Researcher: What surface of the target, a hotdog fold thioesterase from Actinomycetes, does this minibinder cover?

Target: MTEELPVAQSVRTMLEGDRTCELLGIQVEFAKDGQSRATMRVRPDMVNGHAIVHGGLVFSLADTTFACAVNSYGPPVVTASADVTYLRPGSLGDVLVAEAVTRARRGRSLVCDVTVRCGEEIIAEFRGRGAQLKDDRGRPGG

Starting binder: VLSPREALANFLLSIDALARRFGRDPDVTIRVSIEFDLEDGSVRAEGSNSDGNEDFERAFRAIAESFEREYRRAN

Here is the predicted structure of the unmutated complex.
């Protein structure tokens, strides 16, 4: 087995400047070829008064996992839209697992689905649309 | 003035509070859609629940309009 990194270099570079991943304890386990997987443990500071993880933190996990997947091709991709459906609450102590799969690439447009699970239970389904930045590398769009 | 990230975070916290107010029926799902206009820097948010609860949708619209306004100010 070759000692290949499971996380593409473009994603590693992106994550080095991402304080949100550090703050939330998001661990990116895999990010290459338009796919990614990340985890987040639900800590006491992440839940409401009913010990349910804030939906915004579930969104952040899904959004990070989406970004890893679409940026794993190399060229920088920015988010153009995000659609999330919350299906089941996550609870204190859960380990949430997000898995992203890019469904389509057409020109500079990408569509990528993320499923967030705890065990076999689906917590949320997320679809992001990405816009690949122009060939002028190193500059954010806009 | 809030940053764009702070405006989004506040919006999602408001949606979480709204969902708690209308309960956690396991047969009801909540969908939220956010579109960013990459040319003019604006945002639009829409949301619904699977049972079509009008009180939820009305409250969501108020939260979304506040978010869209705050996001525009930040840009």
């Amino acid at each position: 087995m070759t000692e290949e990194l499971p996380v593409a270099q473009s994603v590693r570079t992106m994550l080095e400047g991402d304080r949100t991943c550090e703050l939330l304890g998001i661990q990116v386990e895999f990010a290459k070829d338009g796919q990614s997987r990340a985890t987040m443990r639900v800590r006491p500071d992440m839940v409401n008064g009913h010990a349910i993880v804030h939906g915004g933190l579930v969104f952040s996990l899904a959004d990070t996992t989406f970004a890893c997947a679409v940026n794993s091709y190399g060229p920088p991709v920015v988010t153009a839209s995000a659609d999330v459906t919350y299906l089941r609450p996550g609870s204190l102590g859960d380990v949430l697992v997000a898995e992203a799969v890019t469904r389509a690439r057409r020109g500079r447009s990408l569509v990528c689905d993320v499923t967030v699970r705890c065990g076999e239970e689906i917590i949320a389904e997320f679809r992001g649309r990405g816009a690949q930045l122009k060939d002028d590398r190193g500059r954010p769009g806009g | 003035v809030l940053s764009p990230r702070e405006a989004l975070a506040n919006f999602l916290l408001s949606i979480d509070a709204l969902a708690r107010r209308f309960g956690r029926d396991p047969d009801v799902t909540i969908r939220v859609s956010i579109e960013f206009d990459l040319e003019d820097g604006s945002v639009r948010a829409e949301g619904s629940n699977s049972d079509g609860n009008e009180d939820f949708e009305r409250a969501f619209r108020a939260i979304a309009e506040s978010f869209e306004r705050e996001y525009r100010r930040a840009n």

Modeller: It covers an exposed strand, a neighbouring helix and nearby loops. The binder's first strand pairs with the target's along Ala80 to Tyr86, while its first helix lies against the target's Gly56 and Phe59. All structures and outcomes here are computed, with each effect judged from a predicted interface rather than measured.

Researcher: The first trial is Val32Tyr, in the binder's strand. The valine makes only a backbone hydrogen bond with the target's Val84. What happens?

Modeller: The replacement is predicted to strengthen binding and is kept. Tyrosine retains that bond, rests against the target's Phe59, Val84 and Tyr86, and hydrogen-bonds to Tyr86. Its ring probably fills space that valine leaves empty.

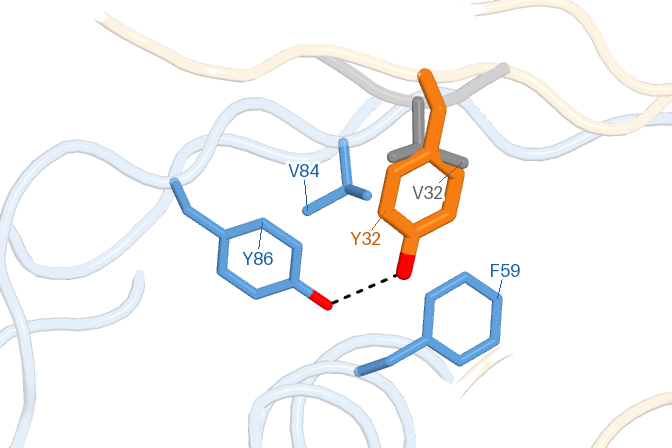
Val32Tyr beside the target's Phe59, Val84 and Tyr86, with the old side chain gray, the new one orange and target residues blue. Each close-up shows one of several predicted models, with close polar atoms joined by dashes; some don't hold up in repeat predictions, and the text doesn't count them.

Researcher: What about Leu12Phe with Phe36Leu? Leu12, in the binder's helix, touches the target's Gly56 and Phe59. Phe36, in its strand, lies against Thr79 and Ala80, with a backbone bond to Ala80.

Modeller: Predicted binding is greatly reduced, and the binder has no reliable placement. A ring might crowd position 12, or leucine might cover the strand poorly, but the effects cannot be separated.

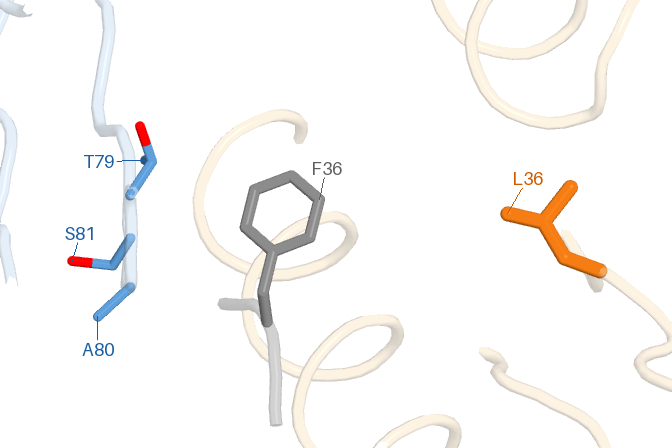
Phe36Leu, overlaid on the earlier pose, with the target's Thr79, Ala80 and Ser81.

Researcher: Leu38, in a binder loop, touches the target's Val78 and Ala80. How does Leu38Tyr fare?

Modeller: Predicted binding is essentially unchanged, so leucine stays. Tyrosine lies against Val78 and Thr79 and hydrogen-bonds to the Thr79 backbone, apparently an even trade for the Ala80 contact.

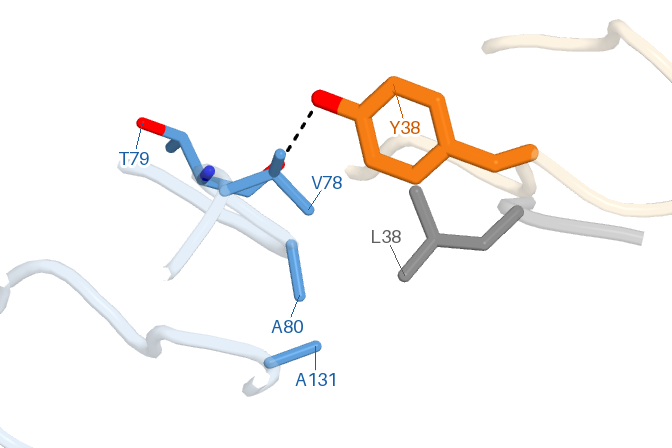
Leu38Tyr with the target's Val78, Thr79, Ala80 and Ala131.

Researcher: Next come Ala19Met, Glu35Asp and Phe36Tyr. Ala19, in the binder's helix, has no steady contact. In its strand, Glu35 touches the target's Ser81, and Phe36 covers Thr79 and Ala80.

Modeller: This ranks higher, and all three are carried forward. Met19 reaches the target's Gly55 and Tyr86, Asp35 only grazes Ala80, Ser81 and Arg129, and Tyr36 keeps the phenylalanine's contacts. Methionine's added nonpolar contact is a plausible explanation, though no replacement is isolated.

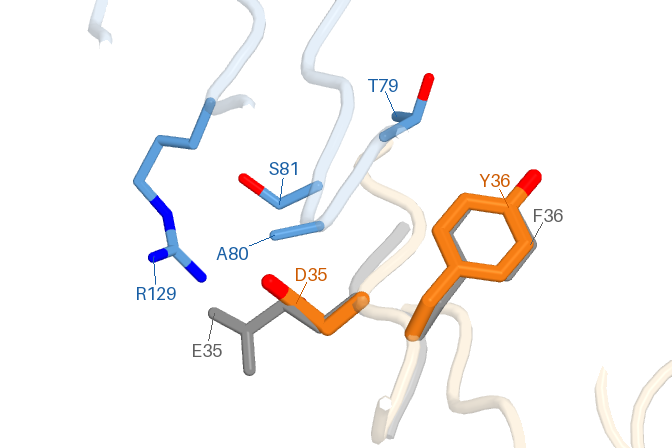
Phe36Tyr and Glu35Asp with the target's Thr79, Ala80, Ser81 and Arg129.

Researcher: And Asp16Asn with Asp35Leu? Asp16, in the binder's helix, rests on the target's His54 and hydrogen-bonds to the backbone of Gly55 and Gly56. Asp35 has just those glancing contacts.

Modeller: Predicted binding is improved, making this the best design so far. Asn16 keeps His54 and the Gly56 bond, while Leu35 brushes Ala80 and Ser81. The contacts don't explain the gain. Both replacements remove a negative charge, which may make those positions easier to shield from water.

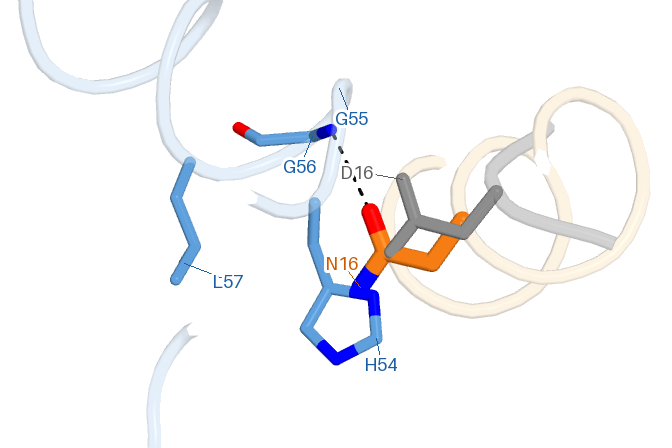
Asp16Asn with the target's His54, Gly55, Gly56 and Leu57.

Researcher: Consider Asn16Val with Ile34Ala. Asn16 holds the target's His54 and Gly56. Ile34, in the binder's strand, touches Phe59 and shares a backbone bond with Ala82.

Modeller: The pair ranks far lower, with no dependable bound arrangement. Valine's side chain cannot hydrogen-bond, and alanine is probably too short to reach Phe59. Either loss could be responsible.

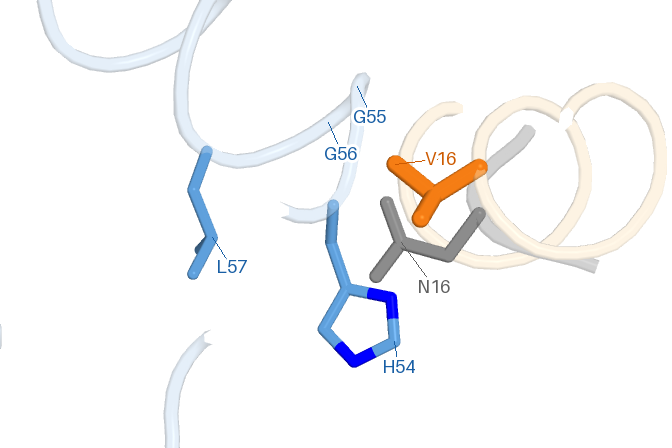
Asn16Val, overlaid on the earlier pose, with the target's His54, Gly55, Gly56 and Leu57.

Researcher: What if Asn16Val comes with Arg24Ala and Tyr36Asp? Besides Asn16's contacts, binder loop residue Arg24 touches and hydrogen-bonds to the target's His50, and Tyr36 covers Thr79 and Ala80.

Modeller: These are predicted to weaken binding greatly, and the binder's position is again uncertain. Val16 is a suspect, being shared with the previous trial. But the arginine is also gone, and aspartate puts a charge where a ring lies, so the cause remains open.

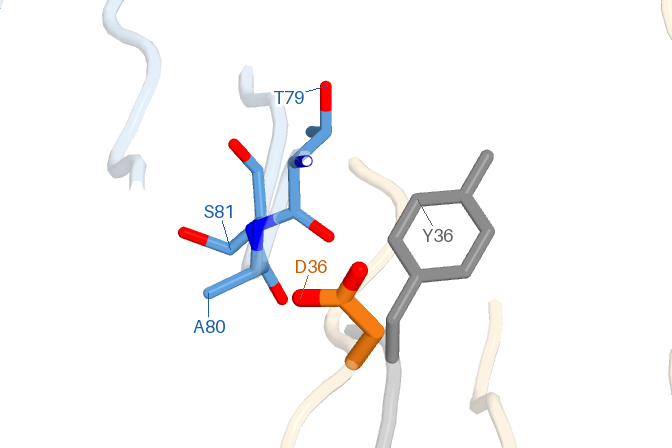
Tyr36Asp, overlaid on the earlier pose, with the target's Thr79, Ala80 and Ser81.

Researcher: How about Leu12His alone, where the binder's leucine meets the target's Gly56 and Phe59?

Modeller: It ranks far lower. Histidine touches the same residues, and the binder's Asn16 even gains a bond to the Gly55 backbone, so the contacts alone don't account for it. A rigid, polar ring probably suits this snug, nonpolar spot less well than leucine.

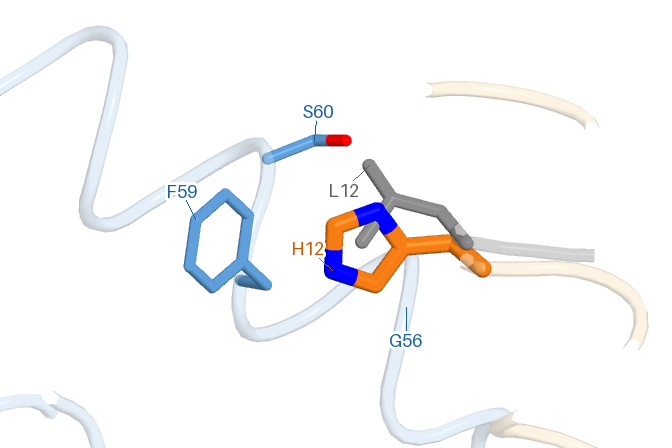
Leu12His with the target's Gly56, Phe59 and Ser60.

Researcher: Now Ile34Val with Ala59Glu. Ile34 touches the target's Phe59 and pairs with Ala82. The binder's own Ala59, in its second helix, has no steady target contact.

Modeller: Predicted binding is sharply reduced. Val34 keeps the backbone bond but loses Phe59, and Glu59 makes no lasting contact. The shorter side chain may leave a gap, though the glutamate could also unsettle the binder's fold.

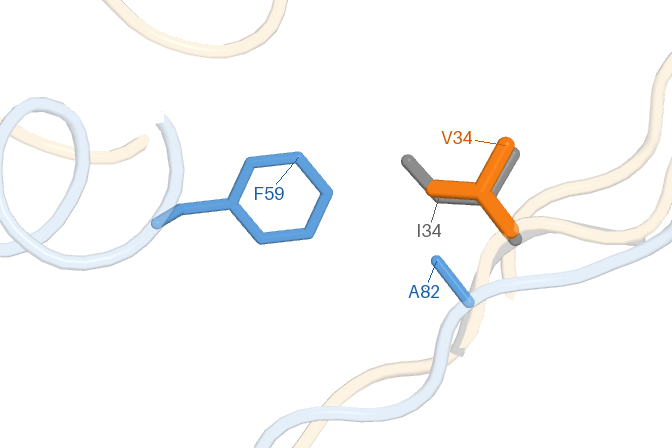
Ile34Val with the target's Phe59 and Ala82.

Researcher: What does Leu38Lys do to the binder loop that rests on the target's Val78 and Ala80?

Modeller: It is predicted to weaken binding greatly. Lysine only skims the target's Val78 and Leu133. Elsewhere, the binder's Asn16 gains a bond to Gly55 and its Thr29 meets Leu87, without making up the loss. A charged, flexible side chain likely covers this nonpolar patch poorly.

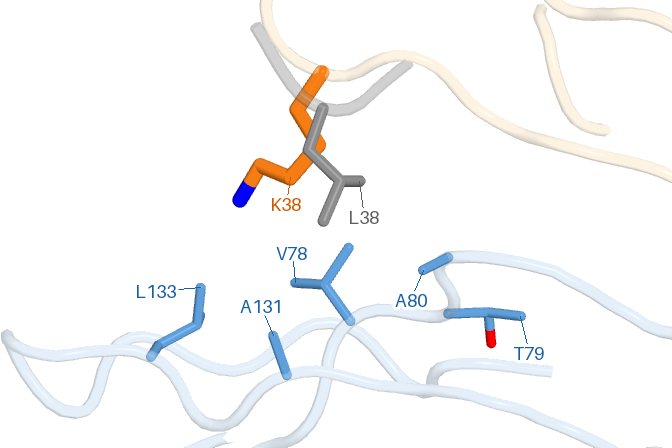
Leu38Lys with the target's Val78, Thr79, Ala80, Ala131 and Leu133.

Researcher: And Arg24Leu, where the binder's arginine lies against the target's His50 and hydrogen-bonds to it?

Modeller: The ranking hardly moves, and arginine is retained. Leucine still touches His50 without the hydrogen bond, suggesting that this bond contributes little.

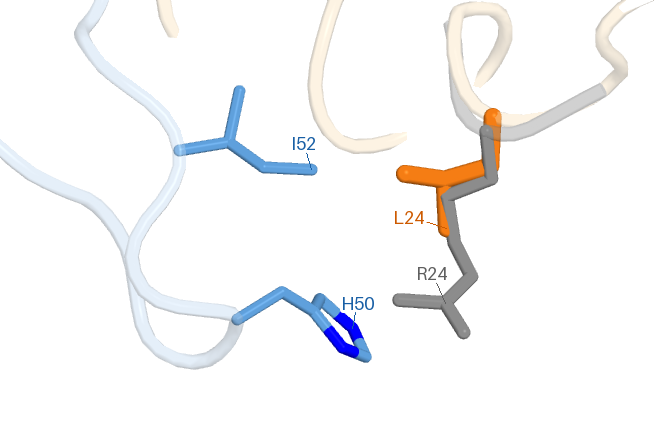
Arg24Leu with the target's His50 and Ile52.

Researcher: Take Asn16Gln with Tyr32Arg. The binder's Asn16 holds the target's His54 and Gly56, while Tyr32 sits among Phe59, Val84 and Tyr86.

Modeller: That ranks far lower, and the prediction cannot settle on a complex. Glutamine may be too long for the Gly56 bond, and arginine brings charge into a largely nonpolar cluster. Neither can be blamed individually.

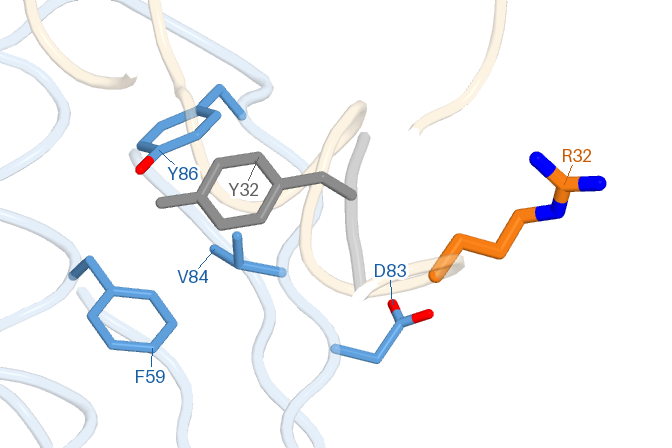
Tyr32Arg, overlaid on the earlier pose, with the target's Phe59, Asp83, Val84 and Tyr86.

Researcher: What about Tyr32Met by itself? The tyrosine touches those same target residues and hydrogen-bonds to Tyr86.

Modeller: Predicted binding is much reduced. Methionine keeps Phe59, Val84 and the backbone pairing but loses Tyr86 entirely. New hydrogen bonds from the binder's Asn16 to Gly55 and Ser33 to Asp83 don't compensate. Nonpolar bulk seems insufficient here without tyrosine's ring and hydroxyl.

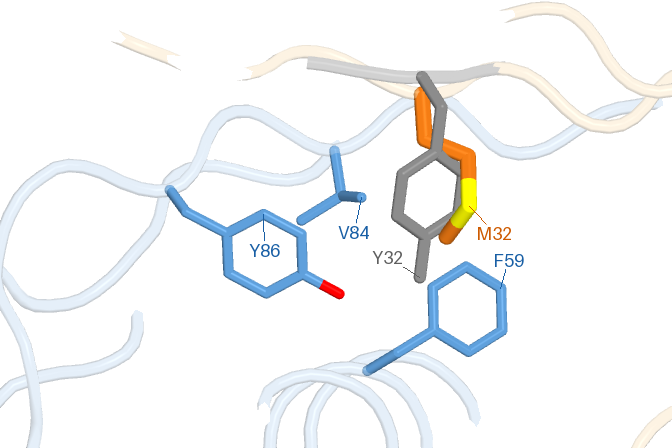
Tyr32Met with the target's Phe59, Val84 and Tyr86.

Researcher: How does Leu38Val compare, given the leucine's contacts with the target's Val78 and Ala80?

Modeller: It ranks lower, leaving the best design so far in place. Valine only brushes Val78 and Thr79. Since leucine and tyrosine fare alike and lysine poorly, the position seems to need both reach and an uncharged side chain.

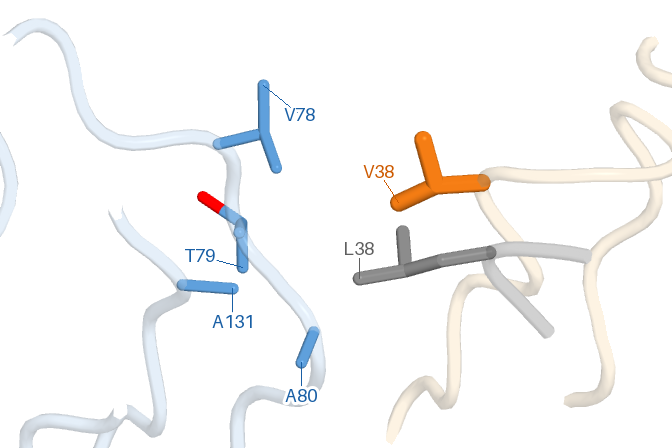
Leu38Val with the target's Val78, Thr79, Ala80 and Ala131.

Researcher: Next are Arg20Glu, Tyr32Val and Tyr36Phe. Arg20, in the binder's helix, grazes the target's Asn48. Tyr32 meets Phe59, Val84 and Tyr86, and Tyr36 covers Thr79 and Ala80.

Modeller: Together they are predicted to weaken binding greatly. Glu20 settles against Asn48 and Phe36 keeps the tyrosine's contacts, but Val32 retains only its backbone bond. Some neighbouring contacts shift too. Losing Tyr32 is the likeliest cause, given the first trial.

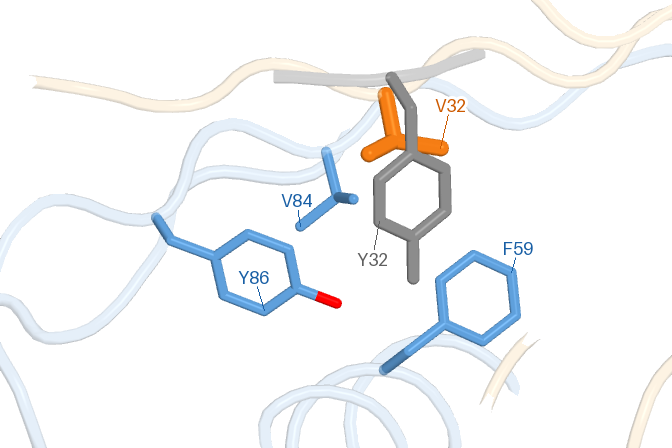
Tyr32Val with the target's Phe59, Val84 and Tyr86.

Researcher: And Arg20Glu alone, replacing that light touch on the target's Asn48?

Modeller: Predicted binding is improved, and the replacement is kept. Glutamate makes fuller contact with Asn48, perhaps because its shorter, negative side chain fits this polar loop better. That also points to the reversions as the cause of the previous loss.

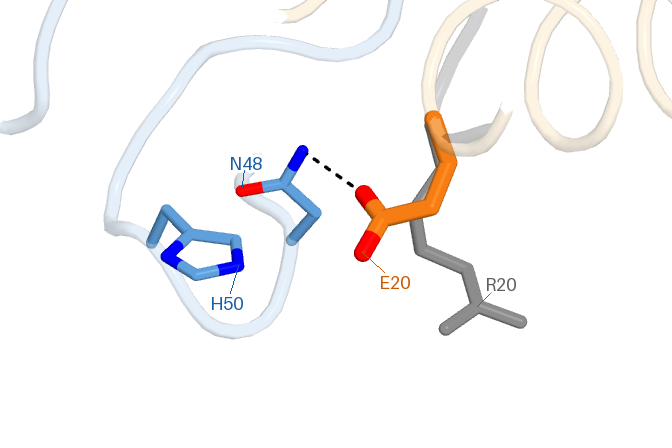
Arg20Glu with the target's Asn48 and His50.

Researcher: Which design is best overall?

Modeller: The one from that trial, carrying Asp16Asn, Ala19Met, Arg20Glu, Val32Tyr, Glu35Leu and Phe36Tyr. It ranks far higher than the start and has a confidently predicted interface.

Final binder: VLSPREALANFLLSINALMERFGRDPDVTIRYSILYDLEDGSVRAEGSNSDGNEDFERAFRAIAESFEREYRRAN

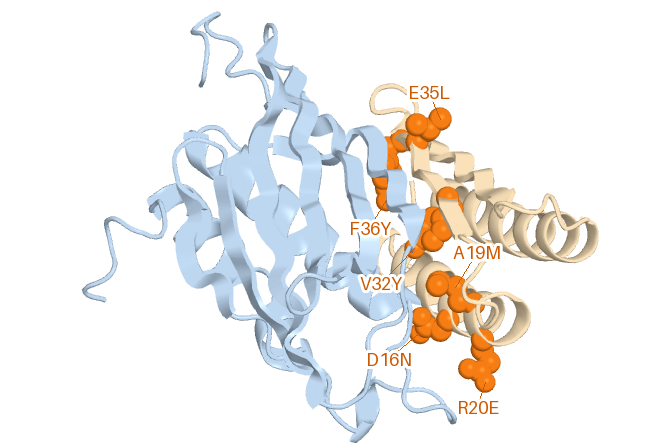
The final complex, with the target pale blue, the binder pale orange and side chains that differ from the start as orange spheres.

Researcher: What does this target want from a binder?

Modeller: The predictions favor a strand whose positions 30, 32, 34 and 36 pair with the target's Tyr86, Val84, Ala82 and Ala80, with binder Arg31 forming a salt bridge to Asp83. The clearest side-chain preferences are tyrosine at binder position 32, leucine at 12, glutamate at 20, and leucine or tyrosine at 38. Asn16 against the target's Gly56, Met19 against Tyr86, Ile34 against Phe59 and a ring at 36 also appear favored, though only from combined replacements. Position 24 tolerates leucine.

The predictions argue against histidine at 12, valine or methionine at 32, and lysine or valine at 38. Less certainly, they also argue against shortening Ile34 or changing the small polar side chain at 16 to valine or glutamine.